Student: The target is the Arp2/3 complex 34 kDa subunit from Eutreptiella gymnastica, possibly just one domain of it, and the binder is a nanobody.

Target: MAVPENLIVNLTFNPPELSILGSIKQGTLDKLMEKLQAHLPQATSSSPGQKSVLEFTYSDSPPHWYAKLPSAYCNEELGQSQFMLIIIDALEHGSEVGGSDWKLKASDAHNHDDSKVTYKFFFVQKV

Starting nanobody: DVQLVESGGGVVQPGGSLRLSCVASGYAFSIFDFGWYRQAPGKEREKVAHISDDGKTDYADSAKGRFTISRDESKNTVYLQMNSLRPEDTAAYYCRADLRRPKPDYWGQGTLVTVSS

A model of the two together, with the target as the first chain:
């Protein structure tokens, strides 16, 4: 039997930033990106002619995925909540695209001195 | 950091078989696609086989029907089974860890395959 893994998502507002630490499959990441990108017009303010594109980049030290939306602001609580629901739904249903289902186990929030808030979501792999 | 070590190369006669191995270090093996590439003297490096993080495979025309790529999650290892080897398969074979998004380059140092009578 495989040992369940852990995965952590950091979501910071504003501008929206996202980091994912853990063994998320590329198909799950693709679906998450697709859903978040489709949500941006409803959830964010952007300048005319400036298009925010969600793009994840992989790094090591430590291994993680990172994306930033530098031209967009998500100021409404409902928009932020929809952002969070999309993340949770995509991770909890990763098996629909050939990945793992991740179960949300905990959340936390951290206020920064520069008026940013980071929300941390802790997932455990369903095996 | 992902590090890749190939092994299994050697000298074989035409029609022979070899199994190449690529052991990946690092705790993120399962998120990567992997590919086997080869480079013969004086030629460009070319893709031979590819396996996605969900197990789907793809092969160059020169490898179809003769080579099989596979991955073993429990050993963090990618294999290339090469059957019916020909002299034109002689090359250095390289393992690559890949993603469909921007990432650092992750290549092994290569293993030499020589097919000669």
């Amino acid at each position: 039997m495989a040992v369940p893994e852990n995965l952590i998502v950091n979501l910071t507002f504003n501008p929206p930033e996202l980091s994912i630490l853990g063994s998320i499959k590329q198909g799950t990441l693709d679906k998450l990106m697709e859903k978040l990108q489709a949500h941006l017009p409803q959830a964010t303010s952007s300048s005319p002619g400036q298009k925010s594109v969600l793009e994840f980049t992989y790094s090591d030290s430590p291994p993680h995925w990172y994306a930033k939306l530098p031209s967009a602001y998500c100021n409404e609580e409902l928009g932020q909540s929809q952002f969070m629901l999309i993340i949770i739904d995509a991770l909890e249903h990763g098996s629909e695209v050939g990945g793992s289902d991740w179960k949300l186990k905990a959340s936390d929030a951290h206020n920064h001195d520069d008026s940013k808030v980071t929300y941390k979501f802790f997932f455990v792999q369903k095996v | 950091d992902v590090q890749l070590v190939e092994s299994g190369g050697g000298v074989v006669q035409p029609g022979g078989s070899l199994r190449l191995s690529c052991v990946a270090s690092g705790y993120a093996f399962s998120i990567f696609d992997f590919g086997w590439y080869r480079q013969a003297p004086g030629k460009e490096r070319e893709k031979v086989a590819h396996i996605s993080d969900d197990g789907k495979t793809d092969y160059a025309d020169s490898a179809k029907g003769r080579f099989t790529i596979s991955r073993d999650e429990s050993k963090n290892t990618v294999y290339l089974q090469m059957n019916s080897l020909r002299p034109e398969d002689t090359a250095a074979y390289y393992c690559r860890a890949d993603l469909r998004r921007p990432k650092p380059d992750y290549w092994g140092q290569g293993t030499l395959v020589t097919v000669s009578s």

How does it sit?

Tutor: Every structure and binding effect here is a computational inference, not an observation. Numbering runs sequentially along each chain, without an antibody scheme. The binder's Ile31 in CDR1, Asp53 in CDR2 and Leu99 in CDR3 gather around target Gln26. Ile31 and Leu99 also rest on target Tyr58, while the binder's Arg100 and Arg101 form salt bridges with target Asp30.

Student: What does R101V/P102A do in CDR3?

Tutor: It is predicted to bind far more weakly. Arg101 paired with target Asp30 and lay against Trp65, while Pro102 had no steady contact. Valine cannot keep that salt bridge, but no reliable pose emerges to explain the loss.

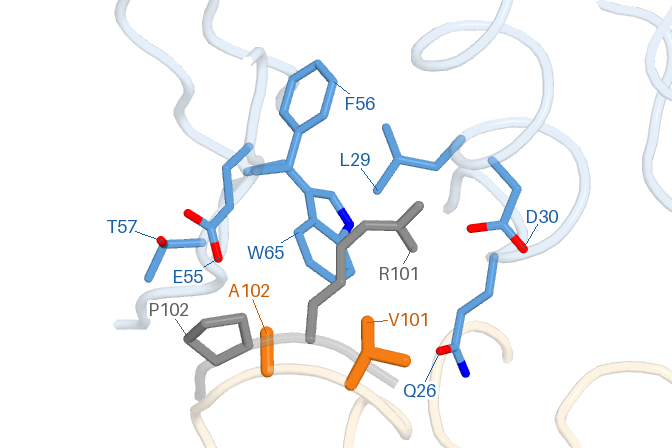
R101V/P102A overlaid near target Asp30 and Trp65, with old side chains gray, new ones orange and target residues blue. In every panel, a dashed line is a polar contact in that particular model; the description keeps to bonds found in a majority of the models.

Student: And S30F/Y106R, in CDR1 and CDR3?

Tutor: The predicted effect is strongly negative. Ser30's backbone hydrogen-bonded to target Lys25, and Tyr106 bonded to target Asp60. Arginine might seem to suit that acid, but the variant's placement is too uncertain to judge either replacement.

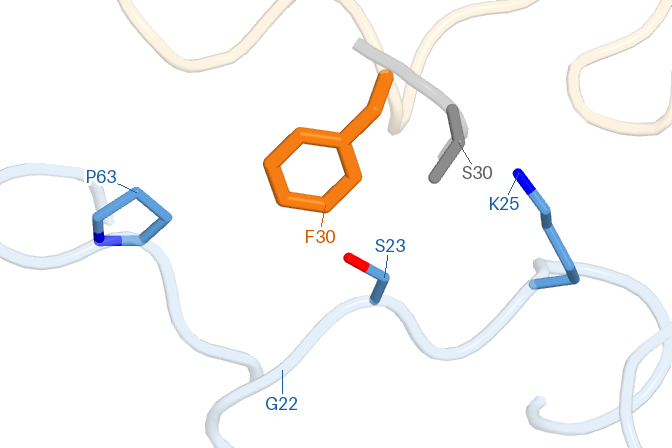
S30F near target Ser23 and Lys25.

Student: What about A28Y/P102A, in CDR1 and CDR3?

Tutor: This is predicted to bind more tightly and becomes the working design. Ala28 only grazed target Tyr58, whereas Tyr28 covers target Gly22, Ser23 and Pro63 and hydrogen-bonds to the Gly22 backbone. Ala102 now meets target Trp65, and Arg101 reaches target Met33. A flat ring plausibly suits the exposed loop backbone, though either replacement could contribute.

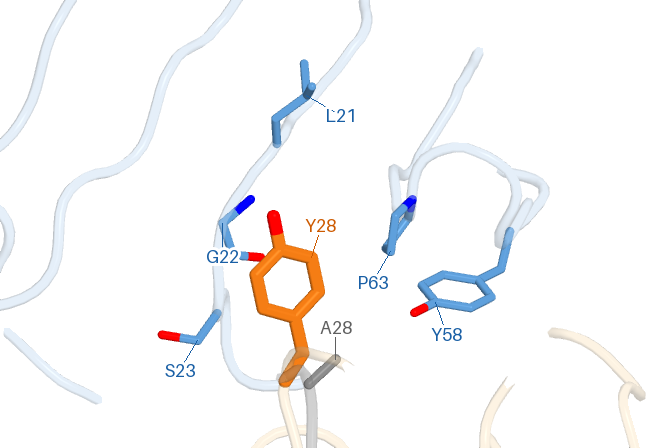
A28Y near target Gly22, Ser23 and Pro63.

Student: How does D53A/P104A fare, in CDR2 and CDR3?

Tutor: It is expected to hurt badly. Asp53 packed against and hydrogen-bonded to target Lys25 and Gln26; alanine merely brushes Lys25. Position 104 loses a faint touch on target Tyr58. Binder Asp33 also loses its bond to target Gln26, although Arg100 regains its salt bridge. The lost polar network seems the likelier cause.

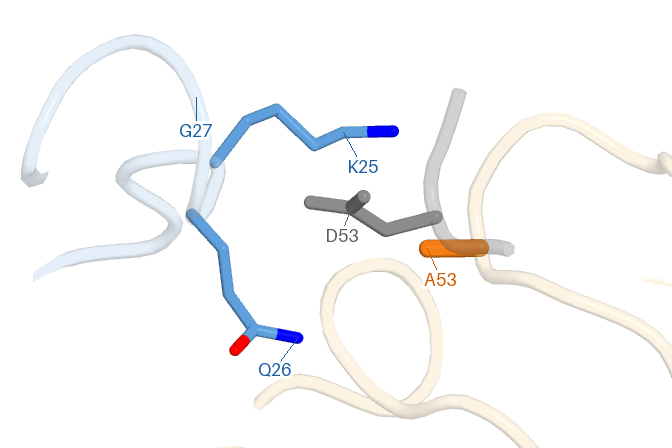
D53A near target Lys25 and Gln26.

Student: And I31F/L99M/R100P, across CDR1 and CDR3?

Tutor: It is predicted to destabilize the complex greatly, leaving no dependable pose. All three original residues touched target Gln26, and Ile31 and Leu99 also packed on target Tyr58. Phenylalanine may crowd the site, and proline removes a backbone hydrogen-bond donor, but their effects cannot be separated.

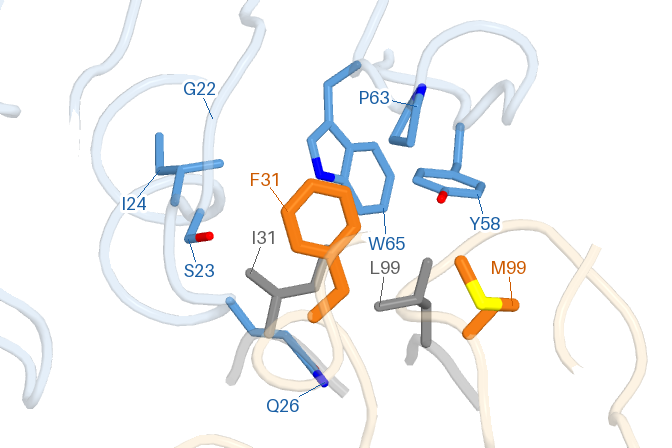
I31F/L99M near target Gln26, Tyr58 and Trp65.

Student: What of Y27Q/D54N, in CDR1 and CDR2?

Tutor: The predicted effect is positive, and both are carried forward. Gln27 rests on target Pro63 as tyrosine did. Asp54 skimmed target Gly98, and neutral Asn54 also skims Lys25 and Val97. These small contact changes don't explain the gain.

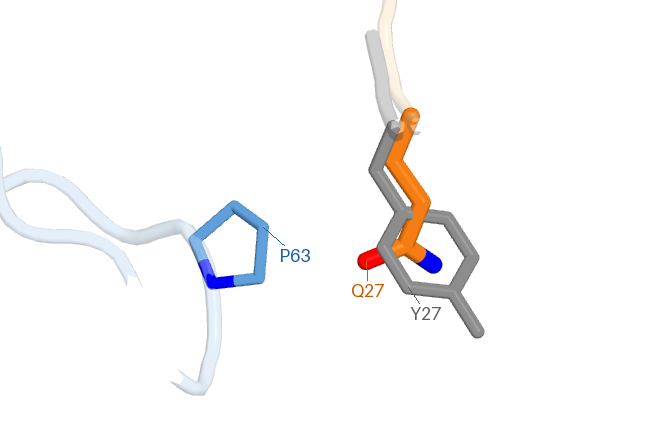
Y27Q beside target Pro63.

Student: And F32Y/R101V/P104L, in CDR1 and CDR3?

Tutor: This is predicted to stabilize the complex, so all three join the working design. Val101 gives up arginine's salt bridge, keeps target Met33 and Trp65, and adds Leu29 and Gln26, with a backbone bond to the latter. Tyr32 touches target Tyr58 more lightly than phenylalanine did, and Leu104 remains marginal.

Elsewhere, binder Arg100 pairs with target Asp30, Ile31 reaches Trp65, and Asp98 bonds to Gln26, while Asp33, Asp53 and Leu99 lose some contact with Gln26. Valine plausibly suits this hydrophobic patch, but its earlier showing in R101V/P102A suggests that context matters.

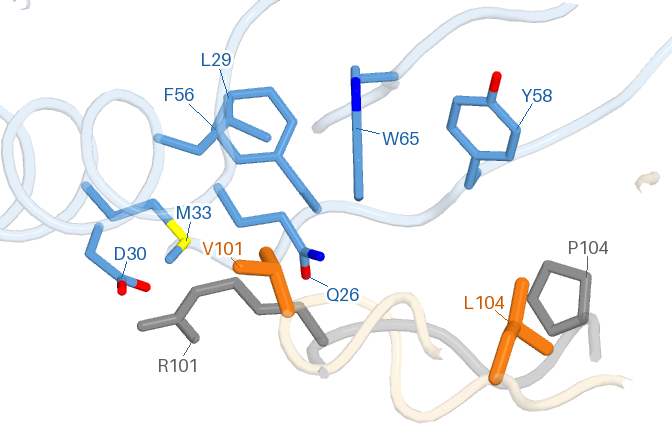
R101V/P104L near target Leu29, Met33, Tyr58 and Trp65.

Student: What does F34T/D98S do, in CDR1 and CDR3?

Tutor: Predicted binding is essentially unchanged, so the working design stays. Neither residue at 34 has a steady contact, and Ser98 keeps the bond to target Gln26, which uses the backbone. Binder Leu99 regains contact with that glutamine, while Tyr28 loses its hydrogen bond.

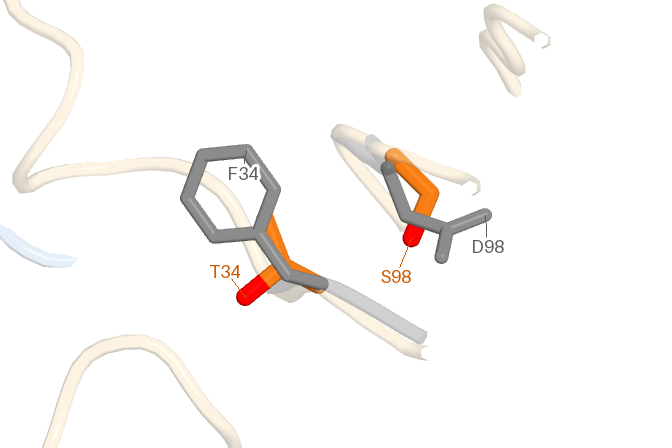
F34T/D98S, with no target residue close enough to draw.

Student: And S30M/D53T, in CDR1 and CDR2?

Tutor: Much weaker binding is predicted, in a different pose. Ser30 and Asp53 sat by target Lys25. Now Met30 lies on target Ala38, His39 and Ile86, and Thr53 bonds to target Lys35 and Asp89. These contacts apparently do not make up for the original arrangement.

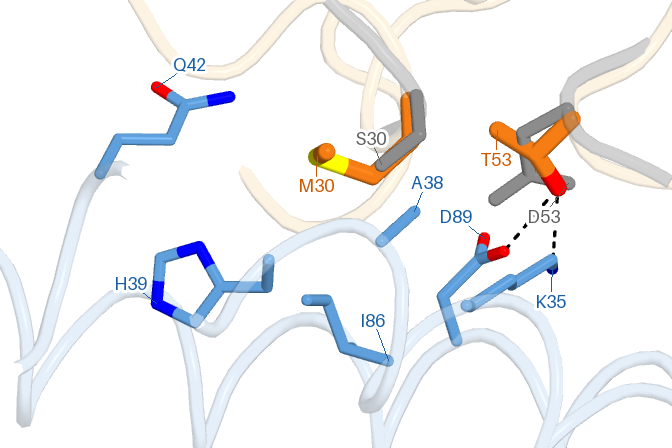
S30M/D53T overlaid near target Lys35, His39, Ile86 and Asp89.

Student: How about Q27M/D53K, in the same loops?

Tutor: It is expected to hurt severely, and no trustworthy pose results. Gln27 lay on target Pro63. Lys53 would replace a short hydrogen-bonding acid with a long positive side chain beside target Lys25, so repulsion may contribute.

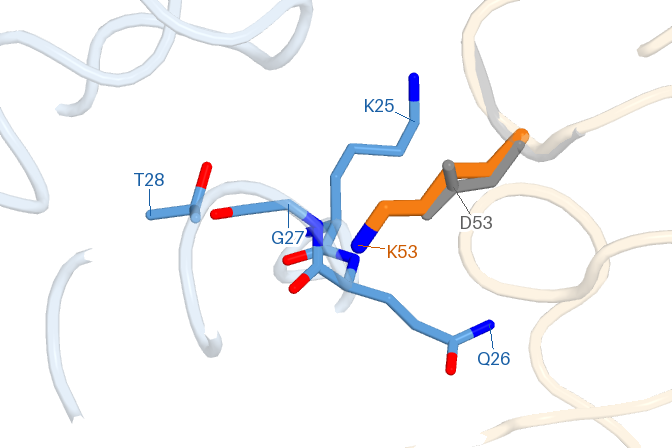
D53K overlaid near target Lys25 and Gln26.

Student: And D53T/L99I, in CDR2 and CDR3?

Tutor: The predicted effect is very negative, with the placement unresolved. Threonine may fail to reproduce Asp53's bonds, and isoleucine, branching nearer the backbone, may fit target Tyr58 and Trp65 less well than Leu99 did.

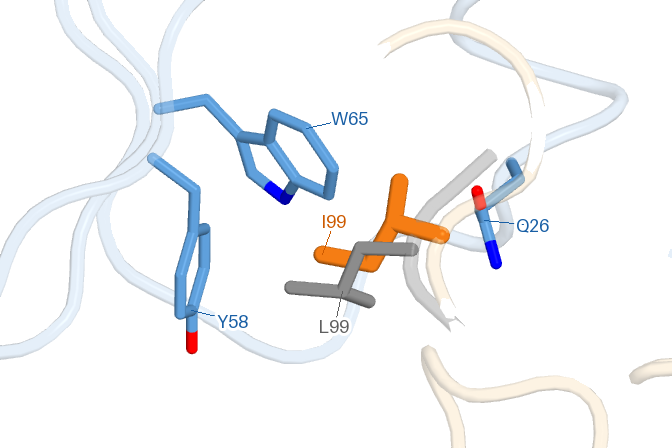
L99I overlaid near target Tyr58 and Trp65.

Student: What about D33S/V101L, in CDR1 and CDR3?

Tutor: This variant is predicted to bind more weakly. Ser33 only grazes target Gln26, as aspartate did. Leu101 keeps valine's contacts and adds target Asp30, but binder Ile31 loses target Trp65, Asp98 loses its bond to Gln26, and Arg100 stops packing there. The longer side chain may be nudging its neighbors away.

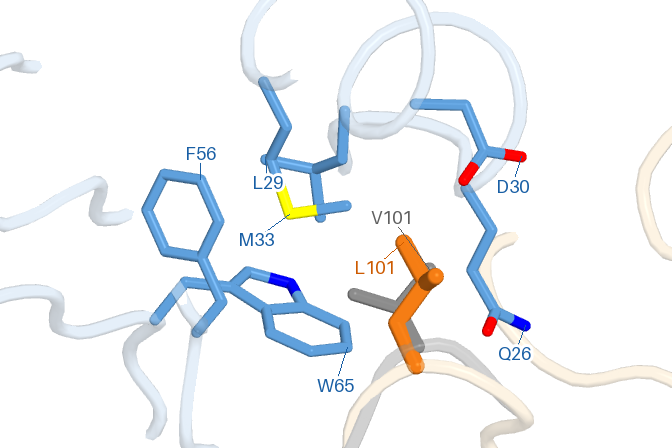
V101L near target Leu29, Asp30, Met33 and Trp65.

Student: And Y28H/R100Q, in CDR1 and CDR3?

Tutor: It is predicted to destabilize the complex substantially. His28 still covers target Gly22 and Pro63, but bonds to Ser23 instead of the Gly22 backbone. Gln100 keeps its backbone bond to target Gln26 while losing the packing there and the salt bridge to Asp30. Binder Ile31 also loses target Trp65.

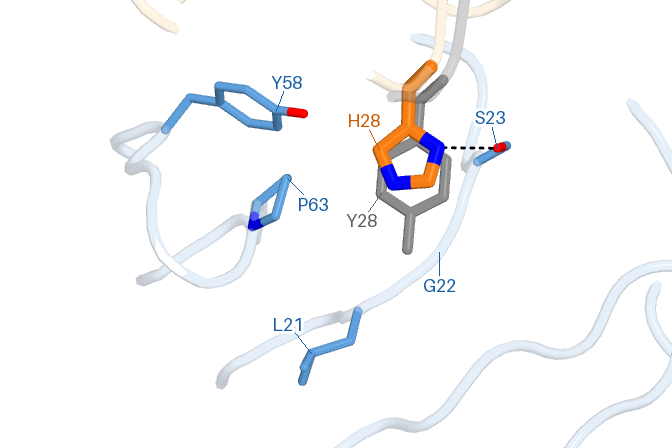
Y28H near target Gly22, Ser23 and Pro63.

Student: What does Y28F/S30W/D53K do, in CDR1 and CDR2?

Tutor: It is predicted to bind far more weakly, without a credible pose. Phe28 lacks tyrosine's hydroxyl, Trp30 adds bulk where serine hardly touched the target, and Lys53 again removes the acid beside target Lys25. None can be singled out.

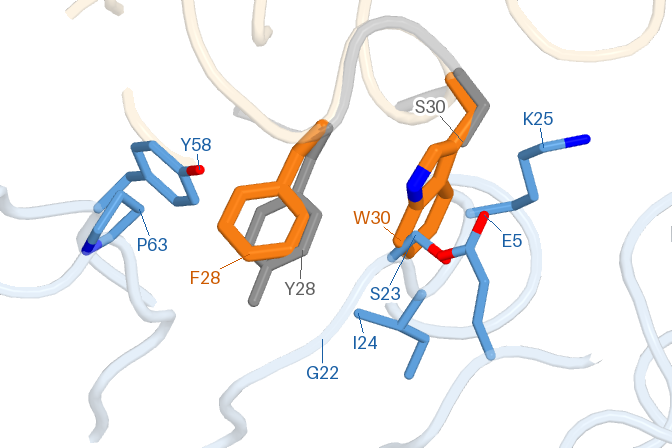
Y28F/S30W overlaid near target Gly22, Ser23, Lys25 and Pro63.

Student: And Y28M/R100Q?

Tutor: This is expected to hurt. Met28 keeps tyrosine's packing on target Gly22, Ser23 and Pro63 without the hydrogen bond, and Gln100 again lacks the salt bridge. The loss is smaller than with Y28H/R100Q, which differs only at 28, suggesting that methionine covers this surface better than histidine.

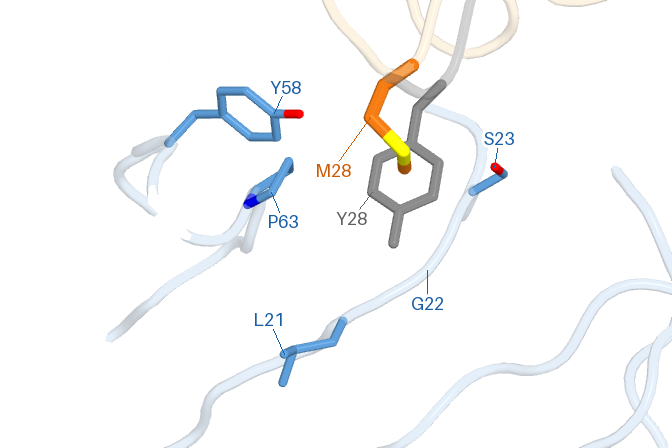
Y28M near target Gly22, Ser23 and Pro63.

Student: How does D98Q/L104I fare in CDR3?

Tutor: The predicted effect is neutral, and neither is kept. Gln98 retains the backbone bond to target Gln26, and Ile104, like leucine, only brushes target Tyr58. Neither side chain appears to carry much of the interface.

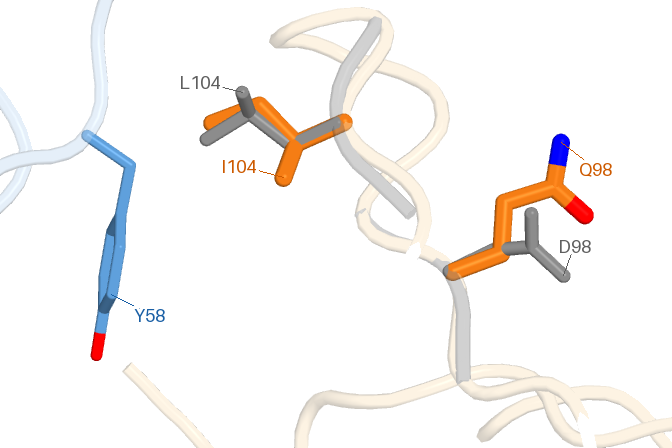
D98Q/L104I near target Tyr58.

Student: And V101R/A102P, also in CDR3?

Tutor: Restoring these starting residues is predicted to destabilize the complex greatly. Arg101 regains the salt bridge to target Asp30 and keeps Met33, but loses valine's contacts with Gln26, Leu29 and Trp65. Pro102 keeps target Thr57 and trades Trp65 for Tyr58. In this setting, close hydrophobic packing seems worth more than another charge pair.

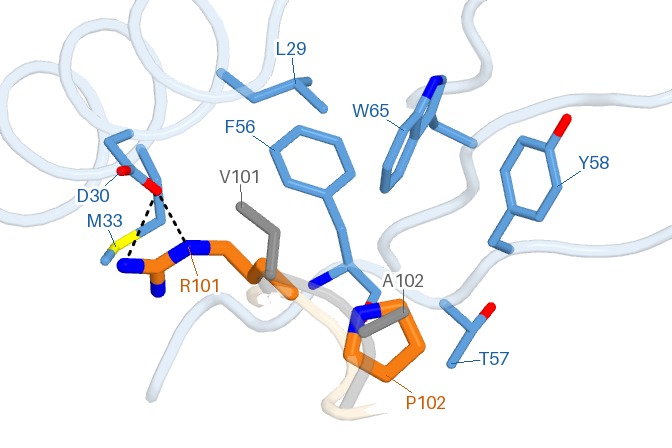
V101R/A102P near target Asp30, Met33 and Trp65.

Student: Which design is best overall?

Tutor: The one carrying Y27Q/A28Y/F32Y/D54N/R101V/P102A/P104L. It is predicted to bind far more tightly than the start, with a confidently modelled interface.

Final nanobody: DVQLVESGGGVVQPGGSLRLSCVASGQYFSIYDFGWYRQAPGKEREKVAHISDNGKTDYADSAKGRFTISRDESKNTVYLQMNSLRPEDTAAYYCRADLRVAKLDYWGQGTLVTVSS

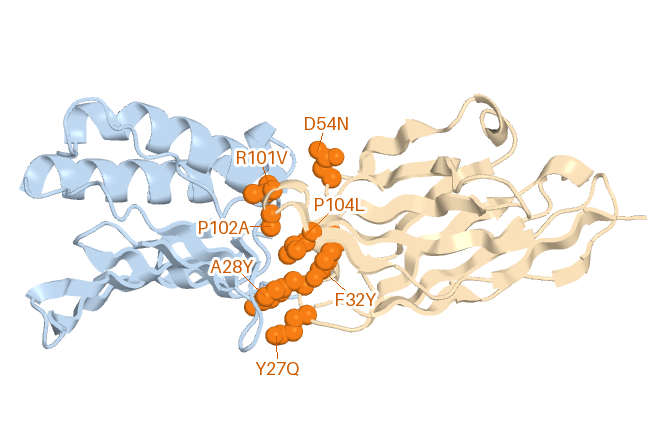
The final complex, with the target pale blue, the binder pale orange and side chains that differ from the start as orange spheres.

Student: So what does this target want from a binder?

Tutor: The predictions favor surrounding target Gln26 with backbone hydrogen bonds from binder positions 31, 98, 100 and 101, with Asp53 holding target Lys25 and Gln26. They favor aliphatic Ile31 and Leu99 on target Tyr58 and Trp65, compact Val101 and Ala102 around the Trp65 patch, Tyr28 over the target's Gly22 loop and Pro63, and positive Arg100 beside target Asp30. Binder positions 34, 98 and 104 look more tolerant.

They disfavor replacing Asp53 or Arg100, adding bulk at 30, 31 or 101, and restoring Arg101 with Pro102. Because the replacements came in groups, these preferences are firmer for the combinations than for any single residue.